# Mutating a nanobody against a YHS domain protein

The target is a YHS domain protein from unclassified Verrucomicrobiota.

Target sequence, possibly a single domain: MLAHAGTKEYNLPANKVAIQGYDPVTYFTLNKAVPGNPSFKAQNEGVTYYFSSAETLATFQASPSQYVPTYGGWCATAMAKGEKVEIDPKNFKVTNGRLFLFFNAWYGDAKKTWLKDEAGQETKADANWKKISGE

Starting nanobody, numbered sequentially along the chain: EVQLVESGGGLVQAGGFLRLSCELRGSTLSYVGTAWFRQAPGKEREFVAGMGFSTYYEEFVKGRFTISRDNAKSTVYLQMSSLKPEDTAIYFCARAASGSSKPEPESFDYWGRGTQVTVSS

Folding the sequences together gives this model.
Amino acid sequence: MLAHAGTKEYNLPANKVAIQGYDPVTYFTLNKAVPGNPSFKAQNEGVTYYFSSAETLATFQASPSQYVPTYGGWCATAMAKGEKVEIDPKNFKVTNGRLFLFFNAWYGDAKKTWLKDEAGQETKADANWKKISGE
Amino acid sequence: EVQLVESGGGLVQAGGFLRLSCELRGSTLSYVGTAWFRQAPGKEREFVAGMGFSTYYEEFVKGRFTISRDNAKSTVYLQMSSLKPEDTAIYFCARAASGSSKPEPESFDYWGRGTQVTVSS
Repeated sequence: MLAHAGTKEYNLPANKVAIQGYDPVTYFTLNKAVPGNPSFKAQNEGVTYYFSSAETLATFQASPSQYVPTYGGWCATAMAKGEKVEIDPKNFKVTNGRLFLFFNAWYGDAKKTWLKDEAGQETKADANWKKISGE
Repeated sequence: EVQLVESGGGLVQAGGFLRLSCELRGSTLSYVGTAWFRQAPGKEREFVAGMGFSTYYEEFVKGRFTISRDNAKSTVYLQMSSLKPEDTAIYFCARAASGSSKPEPESFDYWGRGTQVTVSS
């Protein structure tokens, strides 16, 4: 009888496509941000993901939780302060099996701030995301 | 209900210094960029300096102006030194729109009312 957490706090456009359509698997398998193709897509818990190939689609479907981004797809560095900030899909880091995404624009590269104290930033971001999302 | 409130403007002699303040009310400072713009009479607003995850300065102020922040006070500062008569303008504080990639006025959602800086020769 419990209400399930939805995606209302997630970084999603109206069509629910995550990571601005980038393939979630290639971050892990290739250490590379690769744009997905709408012809290769899957849904996981109300979120739509695009994939760059049938192979990465199949890899995701076998174990979706391994490849979803942290913090609903929001910038990890900003989440350490409890803030939702848009990301650049090409600005990422995979650490201990977790995909972190970061803002990058004229006023800074959030990944550089993250790397100065990744463990401390991750602890804060995890705590803040739990409060925001209820997860 | 985010508000930006500038202060610290005034009249100063060439070669002097001023420190402008921009207090963010209704929210805390964030990694979303905060910037100073200025507008001289008859000219368009121009970017001066900004910060978010790092700091950025327009070429005409490099080495003379320093932007900084005090997160506890939700305040961004512009320390201005070696001031010249051509620095005379109304200085505006602005907060960048989420996802903005360029430091142009259209990329900013919230603006202060401005503070006058006048540099006499």

All structures and outcomes here are computed, and none comes from a measurement.

## Y31G and G33A

The mutant carrying Y31G and G33A, both in the binder's CDR1, is a poorer predicted binder than the start, which remains the working design. One mutation removes an aromatic ring and the other adds a methyl group. Neither design can be placed reliably on the target, so contacts cannot explain the loss.

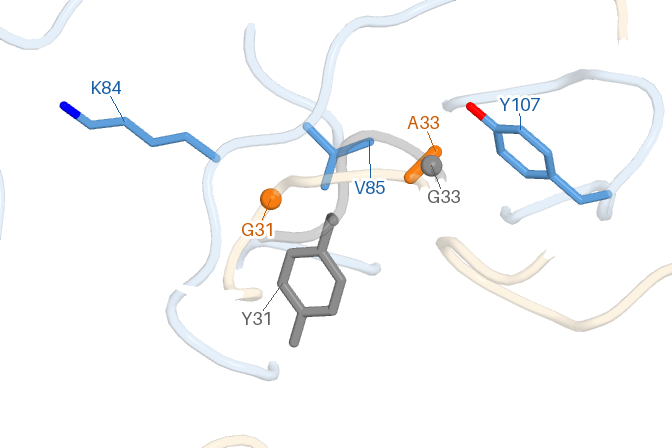
Y31G and G33A near target Lys84, Val85 and Tyr107, with the old binder laid onto the new pose, old side chains in gray, new ones in orange and target residues in blue. In every panel, a dashed line is a polar contact in that particular model; the text follows the consensus of the predictions, so the two can differ.

## Y31G

With Y31G alone, the predicted effect is negative, and the tyrosine stays. The pose is still uncertain, but the loss evidently does not require G33A. Glycine gives up packing surface and loosens the backbone, and either could be responsible.

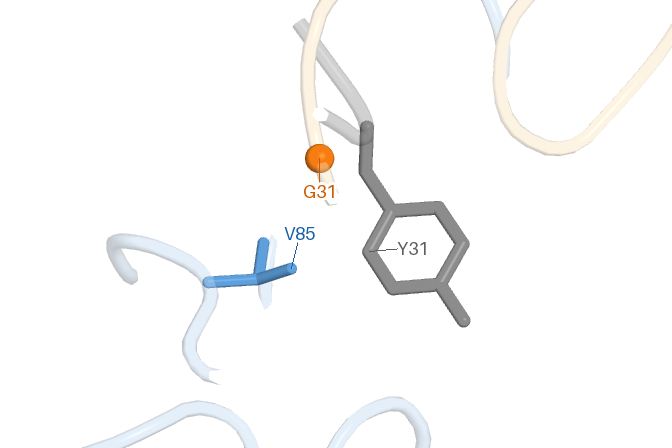
Y31G beside target Val85, with the old binder superimposed on the new pose.

## G52Y and Y56F

Combining G52Y and Y56F in CDR2 lowers predicted affinity, and neither is kept. The binder gains a bulky ring at position 52 and loses a hydroxyl at 56. With no dependable pose before or after, the cause remains open.

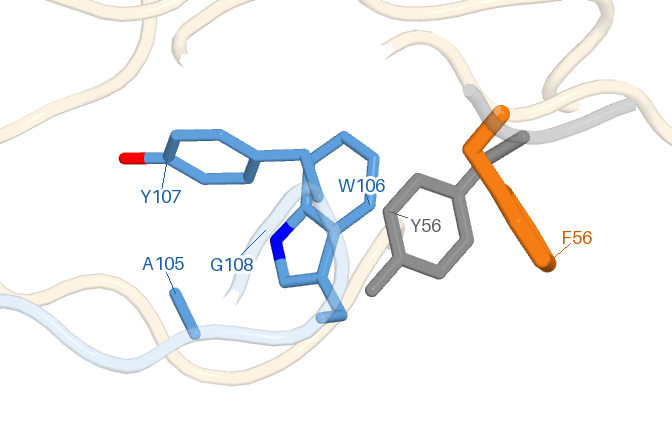
Y56F with target Ala105, Trp106, Tyr107 and Gly108.

## G50V and F108T

G50V in CDR2 and F108T in CDR3 together leave predicted affinity about the same, so the working design stands. The binder still has no well-defined position on the target. Both mutations may be tolerated, or their effects may cancel.

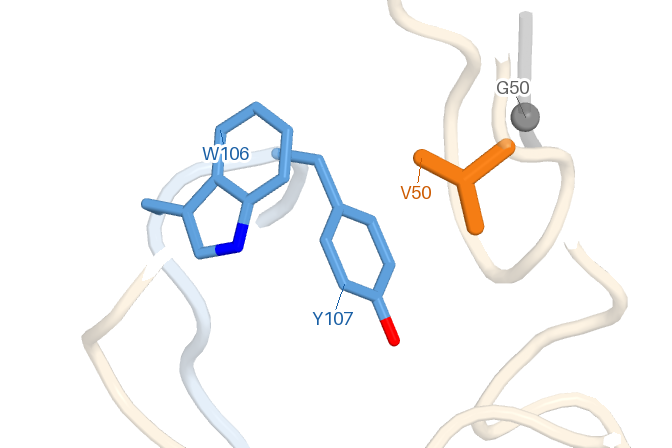
G50V near target Trp106 and Tyr107.

## T28I

The CDR1 mutation T28I has essentially no predicted effect and is not adopted. Isoleucine keeps the branched shape of threonine while dropping its hydroxyl, and the binding pose remains unresolved with either residue.

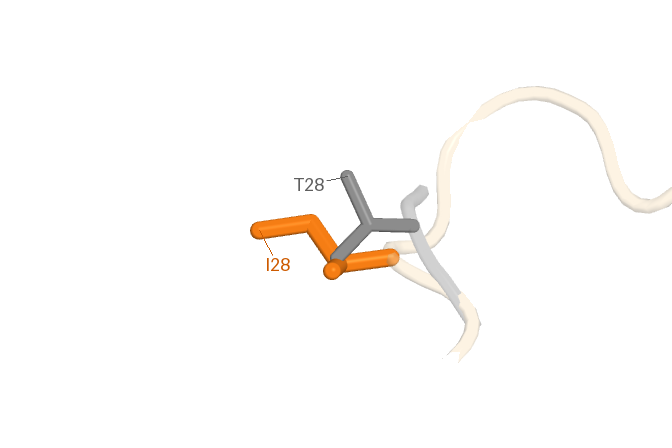
T28I, with the old binder laid onto the new pose and no target residue near enough to draw.

## V32K

With V32K in CDR1, the modelled interaction gets stronger, and this mutant becomes the working design. The binder now takes up a credible pose, in which its Lys32 just grazes target Glu83, Lys84, Val85 and Tyr107. A positive charge near Glu83 may help to orient the loop. No salt bridge from the lysine is evident, however, and such light contacts explain the gain only in part.

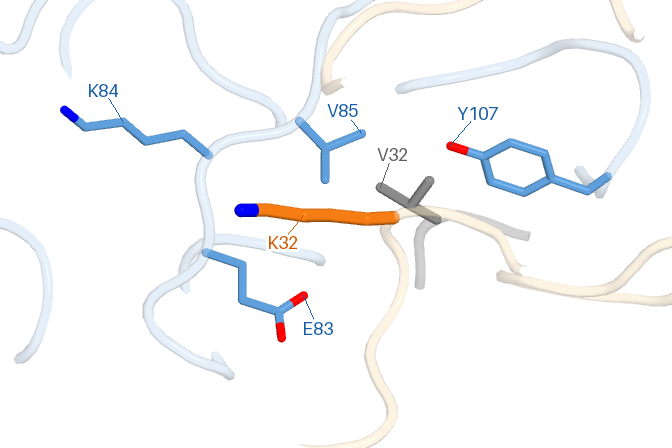
V32K among target Glu83, Lys84, Val85 and Tyr107.

## S30G and Y31T

Pairing S30G with Y31T gives a mutant that is inferior by the score, and it is set aside. In the working design, binder Ser30 lies against target Glu83 and hydrogen-bonds to it. Binder Tyr31 rests on target Thr77, Ala78 and Lys81, while its backbone also bonds to Glu83.

The mutant loses this defined pose. Threonine is probably too short to cover the same surface as the ring, although the pair does not separate the two effects.

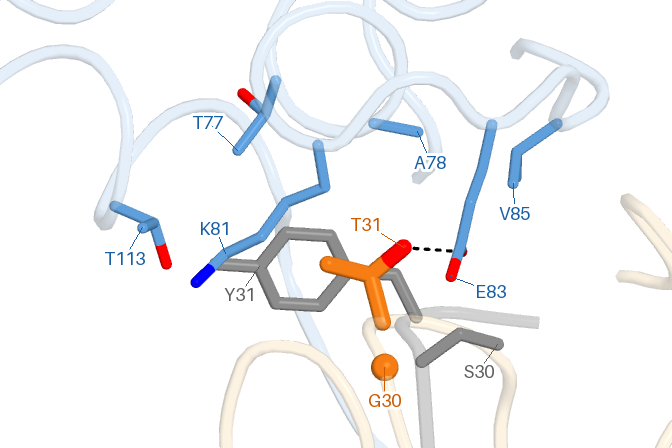
S30G and Y31T with target Thr77, Ala78, Lys81 and Glu83.

## L29F and S101I

L29F in CDR1 and S101I in CDR3 yield a far better predicted binder, and both are carried forward. Binder Ser101 only brushes target Ala105 and Trp106, whereas Ile101 packs against target Glu86, plausibly using the nonpolar stem of the glutamate. Two hydrogen bonds appear nearby, from binder Ser98 to the backbone of target Lys84 and from binder Ser100 to target Trp106.

In CDR1, Leu29 skims target Glu83, while its replacement Phe29 makes no lasting contact, and Tyr31 leaves target Ala78. The pattern suggests a better-seated CDR3, but the gain belongs to the two mutations jointly.

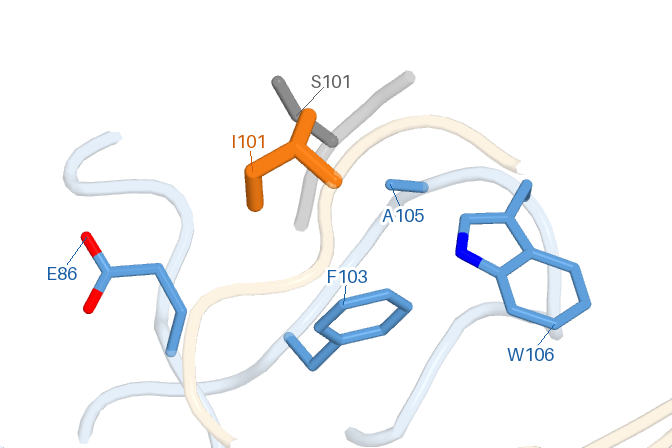
S101I with target Glu86, Phe103, Ala105 and Trp106.

## Y31T and I101S

When Y31T is combined with the reversion I101S, predicted affinity is far lower, and the working design is retained. Binder Tyr31 covers target Thr77, Lys81 and Thr113, and binder Ile101 meets target Glu86. With small polar residues at both positions, no reliable pose survives. Removing packing surface from two loops at once may account for the size of the loss, though each mutation's share is unknown.

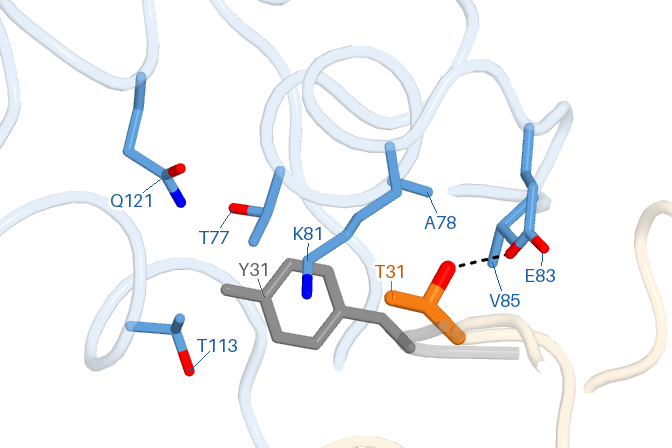
Y31T with surrounding target residues, including Thr77, Lys81, Glu83 and Thr113.

## P103L

The predicted effect of P103L in CDR3 is strongly negative, so the proline stays. Both side chains pack against target Trp106, and the differences lie elsewhere. Binder Ser100 loses its hydrogen bond to that tryptophan and binder Lys32 no longer rests on target Val85, although binder Ile101 gains contact with target Ala105. Proline restricts backbone rotation, so it probably holds CDR3 in a shape that leucine cannot maintain.

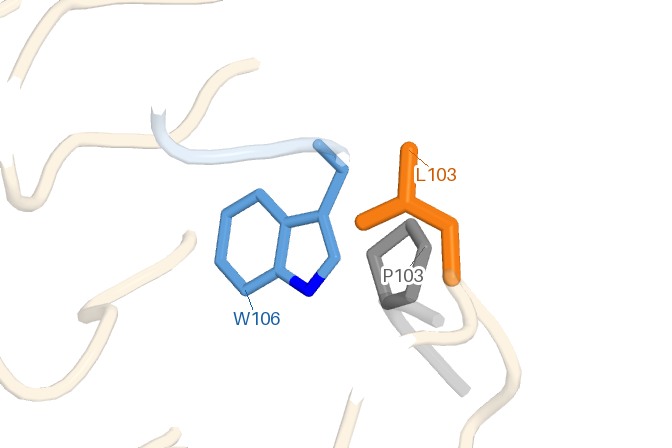
P103L beside target Trp106.

## T28I and S107D

The mutant with T28I in CDR1 and S107D in CDR3 is superior by the score and takes over as the working design. Neither position touches the target consistently, before or after. Binder Phe29 now leans on target Lys81, and binder Ser30 stops packing against target Glu83 while keeping its hydrogen bond.

These shifts offer no clear explanation. T28I alone is neutral in the starting design, but that different background does not allow the credit to go to S107D.

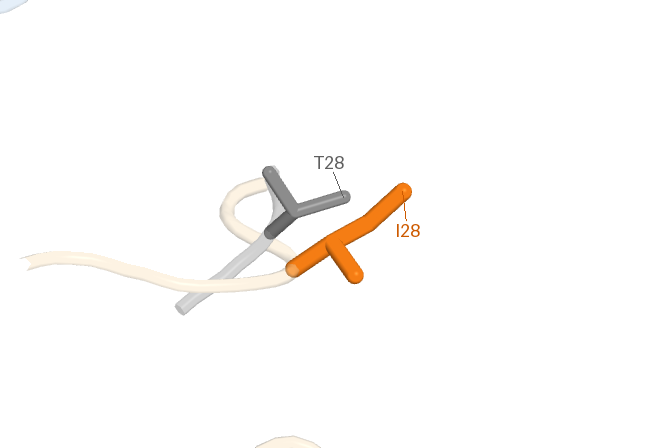
T28I, with no target residue within drawing distance.

## S30R and S98I

With S30R in CDR1 and S98I in CDR3, the modelled interaction gets much weaker, and both are discarded. Binder Ser98 fits against target Trp74 and Lys84, hydrogen-bonds to the Lys84 backbone and forms a main-chain bond with target Glu86. Ile98 keeps only the Trp74 contact. Binder Arg30 lies against target Lys81, a like charge, and the serine's bond to target Glu83 is gone.

Packing also disappears between binder Phe29, Tyr31 and Ile101 and target Lys81, Thr113 and Glu86, respectively, although Tyr31 regains target Ala78. Either larger side chain could be disturbing a close, hydrogen-bonded fit.

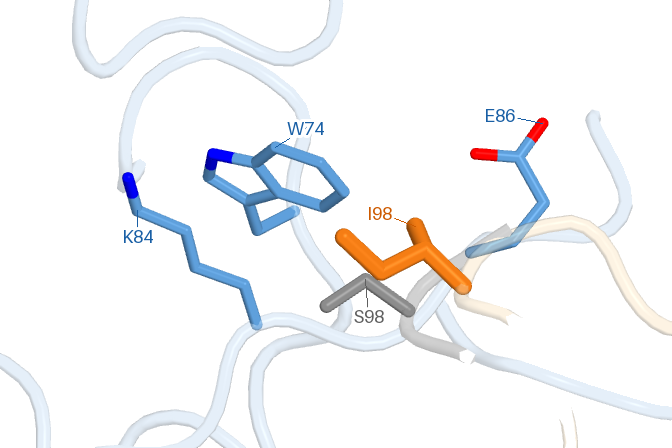
S98I with target Trp74, Lys84 and Glu86.

## F53M

F53M in CDR2 makes a far poorer predicted binder and is not kept. Binder Phe53 nestles among target Thr77, Phe103, Tyr107, Gly108 and Ala110. Methionine preserves the main-chain hydrogen bond with Tyr107 and reaches target Thr113, but of the original packing partners it retains only Phe103 and Ala110.

Binder Tyr31 trades target Thr113 for Ala78 and Phe103, while binder Phe29 and Ser98 come away from target Lys81 and Trp74, respectively. A flat, rigid ring seems to fill this site in a way that a flexible hydrophobic chain does not.

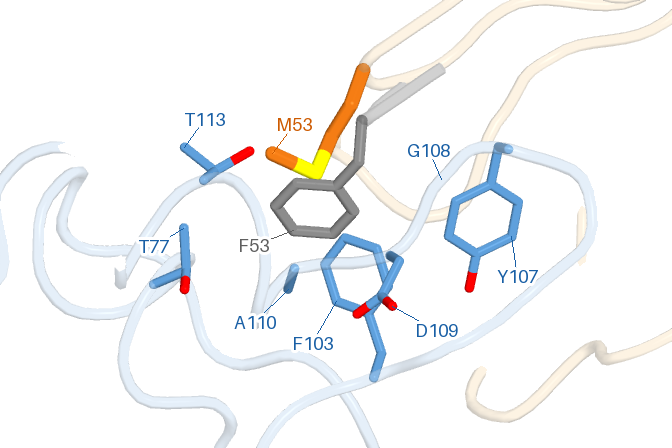
F53M amid target Thr77, Phe103, Tyr107, Gly108, Ala110 and Thr113.

## S30G

On its own, S30G raises predicted affinity, and it enters the working design. The serine hydroxyl is gone, yet binder Gly30 hydrogen-bonds to target Glu83 through its backbone. Binder Lys102 gains a backbone bond to target Trp106, and the contact of binder Phe29 with target Lys81 lapses.

Glycine's conformational freedom may let CDR1 settle more comfortably around Glu83. The result also points to Y31T as the likelier liability in the earlier pairing with S30G, although the background has changed.

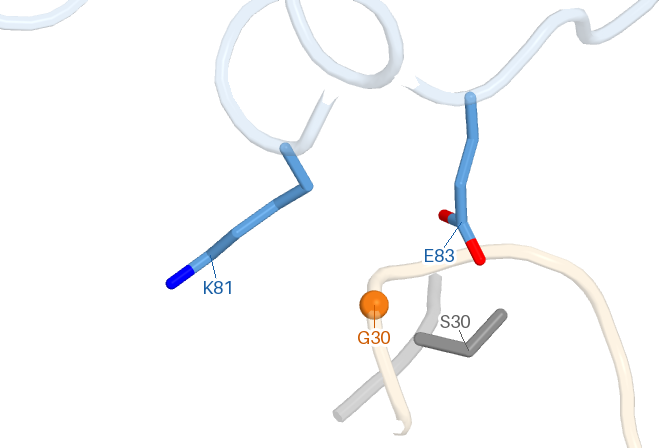
S30G near target Lys81 and Glu83.

## Y31S

The Y31S mutant is inferior by the score, leaving the working design as it is. Binder Ser31 keeps the backbone hydrogen bond to target Glu83 but loses the tyrosine's packing against target Thr77, Lys81 and Thr113. The large side chain therefore appears to matter in itself, in keeping with the earlier loss from Y31G.

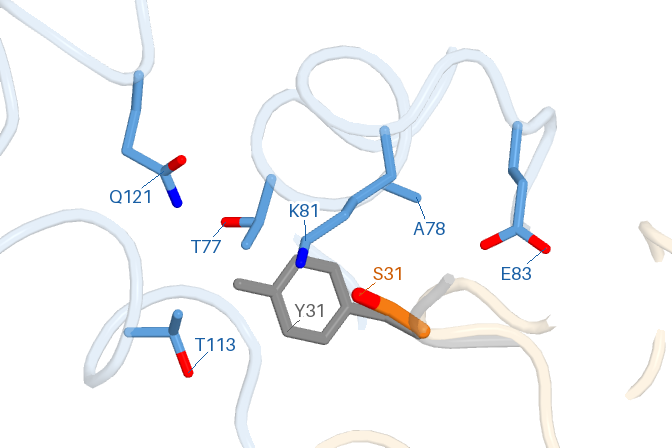
Y31S with target Thr77, Lys81, Glu83 and Thr113.

## Y31Q and F53R

Together, Y31Q and F53R have a strongly negative predicted effect, and neither is adopted. The binder's Tyr31 and Phe53 cover adjoining patches that share target Thr77. With glutamine and arginine in their place, the binder can no longer be positioned with confidence. Flexible polar chains are probably poor substitutes for the rings, though the individual costs cannot be separated.

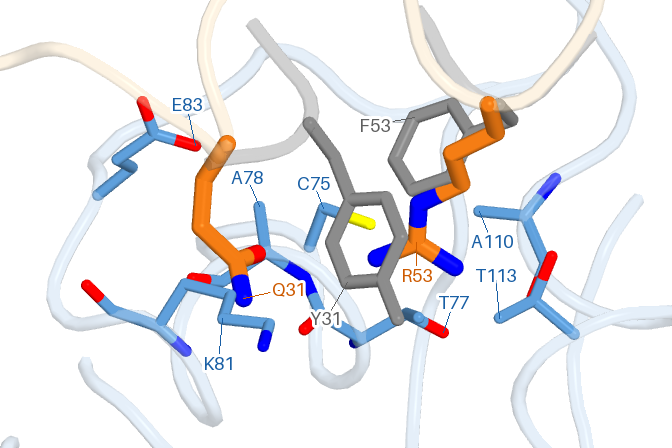
Y31Q and F53R near target Thr77, Lys81, Ala110 and Thr113, with the mutant laid onto the earlier design's pose.

## What the predictions favor

The best design overall carries T28I, L29F, S30G, V32K, S101I and S107D. It is a far better predicted binder than the start, with a confidently modelled interface.

Final sequence: EVQLVESGGGLVQAGGFLRLSCELRGSIFGYKGTAWFRQAPGKEREFVAGMGFSTYYEEFVKGRFTISRDNAKSTVYLQMSSLKPEDTAIYFCARAASGSIKPEPEDFDYWGRGTQVTVSS

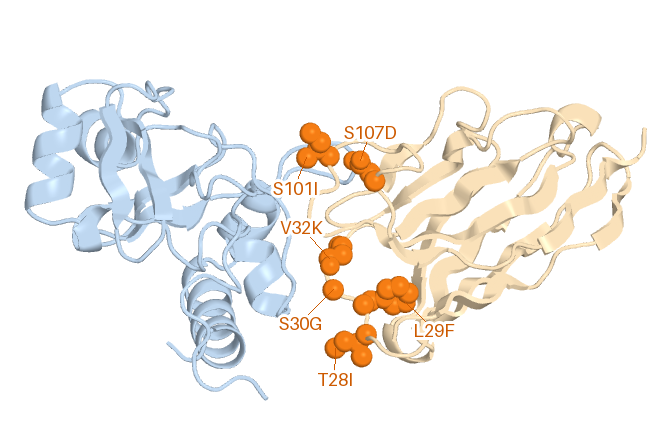
The whole final complex, with the target in pale blue, the binder in pale orange and side chains that differ from the start as orange spheres.

The predictions favor aromatic side chains at two binder positions: Tyr31 over target Thr77, Lys81 and Thr113, and Phe53 against the patch around target Phe103, Tyr107 and Ala110. Backbone hydrogen bonds accompany both rings. Binder residues 53 and 54 pair with target Tyr107, and residues 30 to 32 converge on target Glu83, which also forms a salt bridge with binder Arg95. Glycine is preferred to serine at position 30, and lysine to valine at 32.

In CDR3, the favored arrangement has a small hydrogen-bonding serine at 98, isoleucine at 101 against target Glu86, and proline at 103. Only the proline is tested singly. Target Trp106 is a focus of the interface, with binder Ala35, Phe47, Pro103 and Phe108 packed around it and hydrogen bonds from binder Ser100 and the Lys102 backbone.

The predictions argue against shrinking binder Tyr31 or exchanging Phe53 or Pro103 for a more flexible residue, even a hydrophobic one. On the weaker evidence of paired mutations, they also disfavor bulky side chains at binder positions 30 and 98, and polar replacements for the two aromatic rings.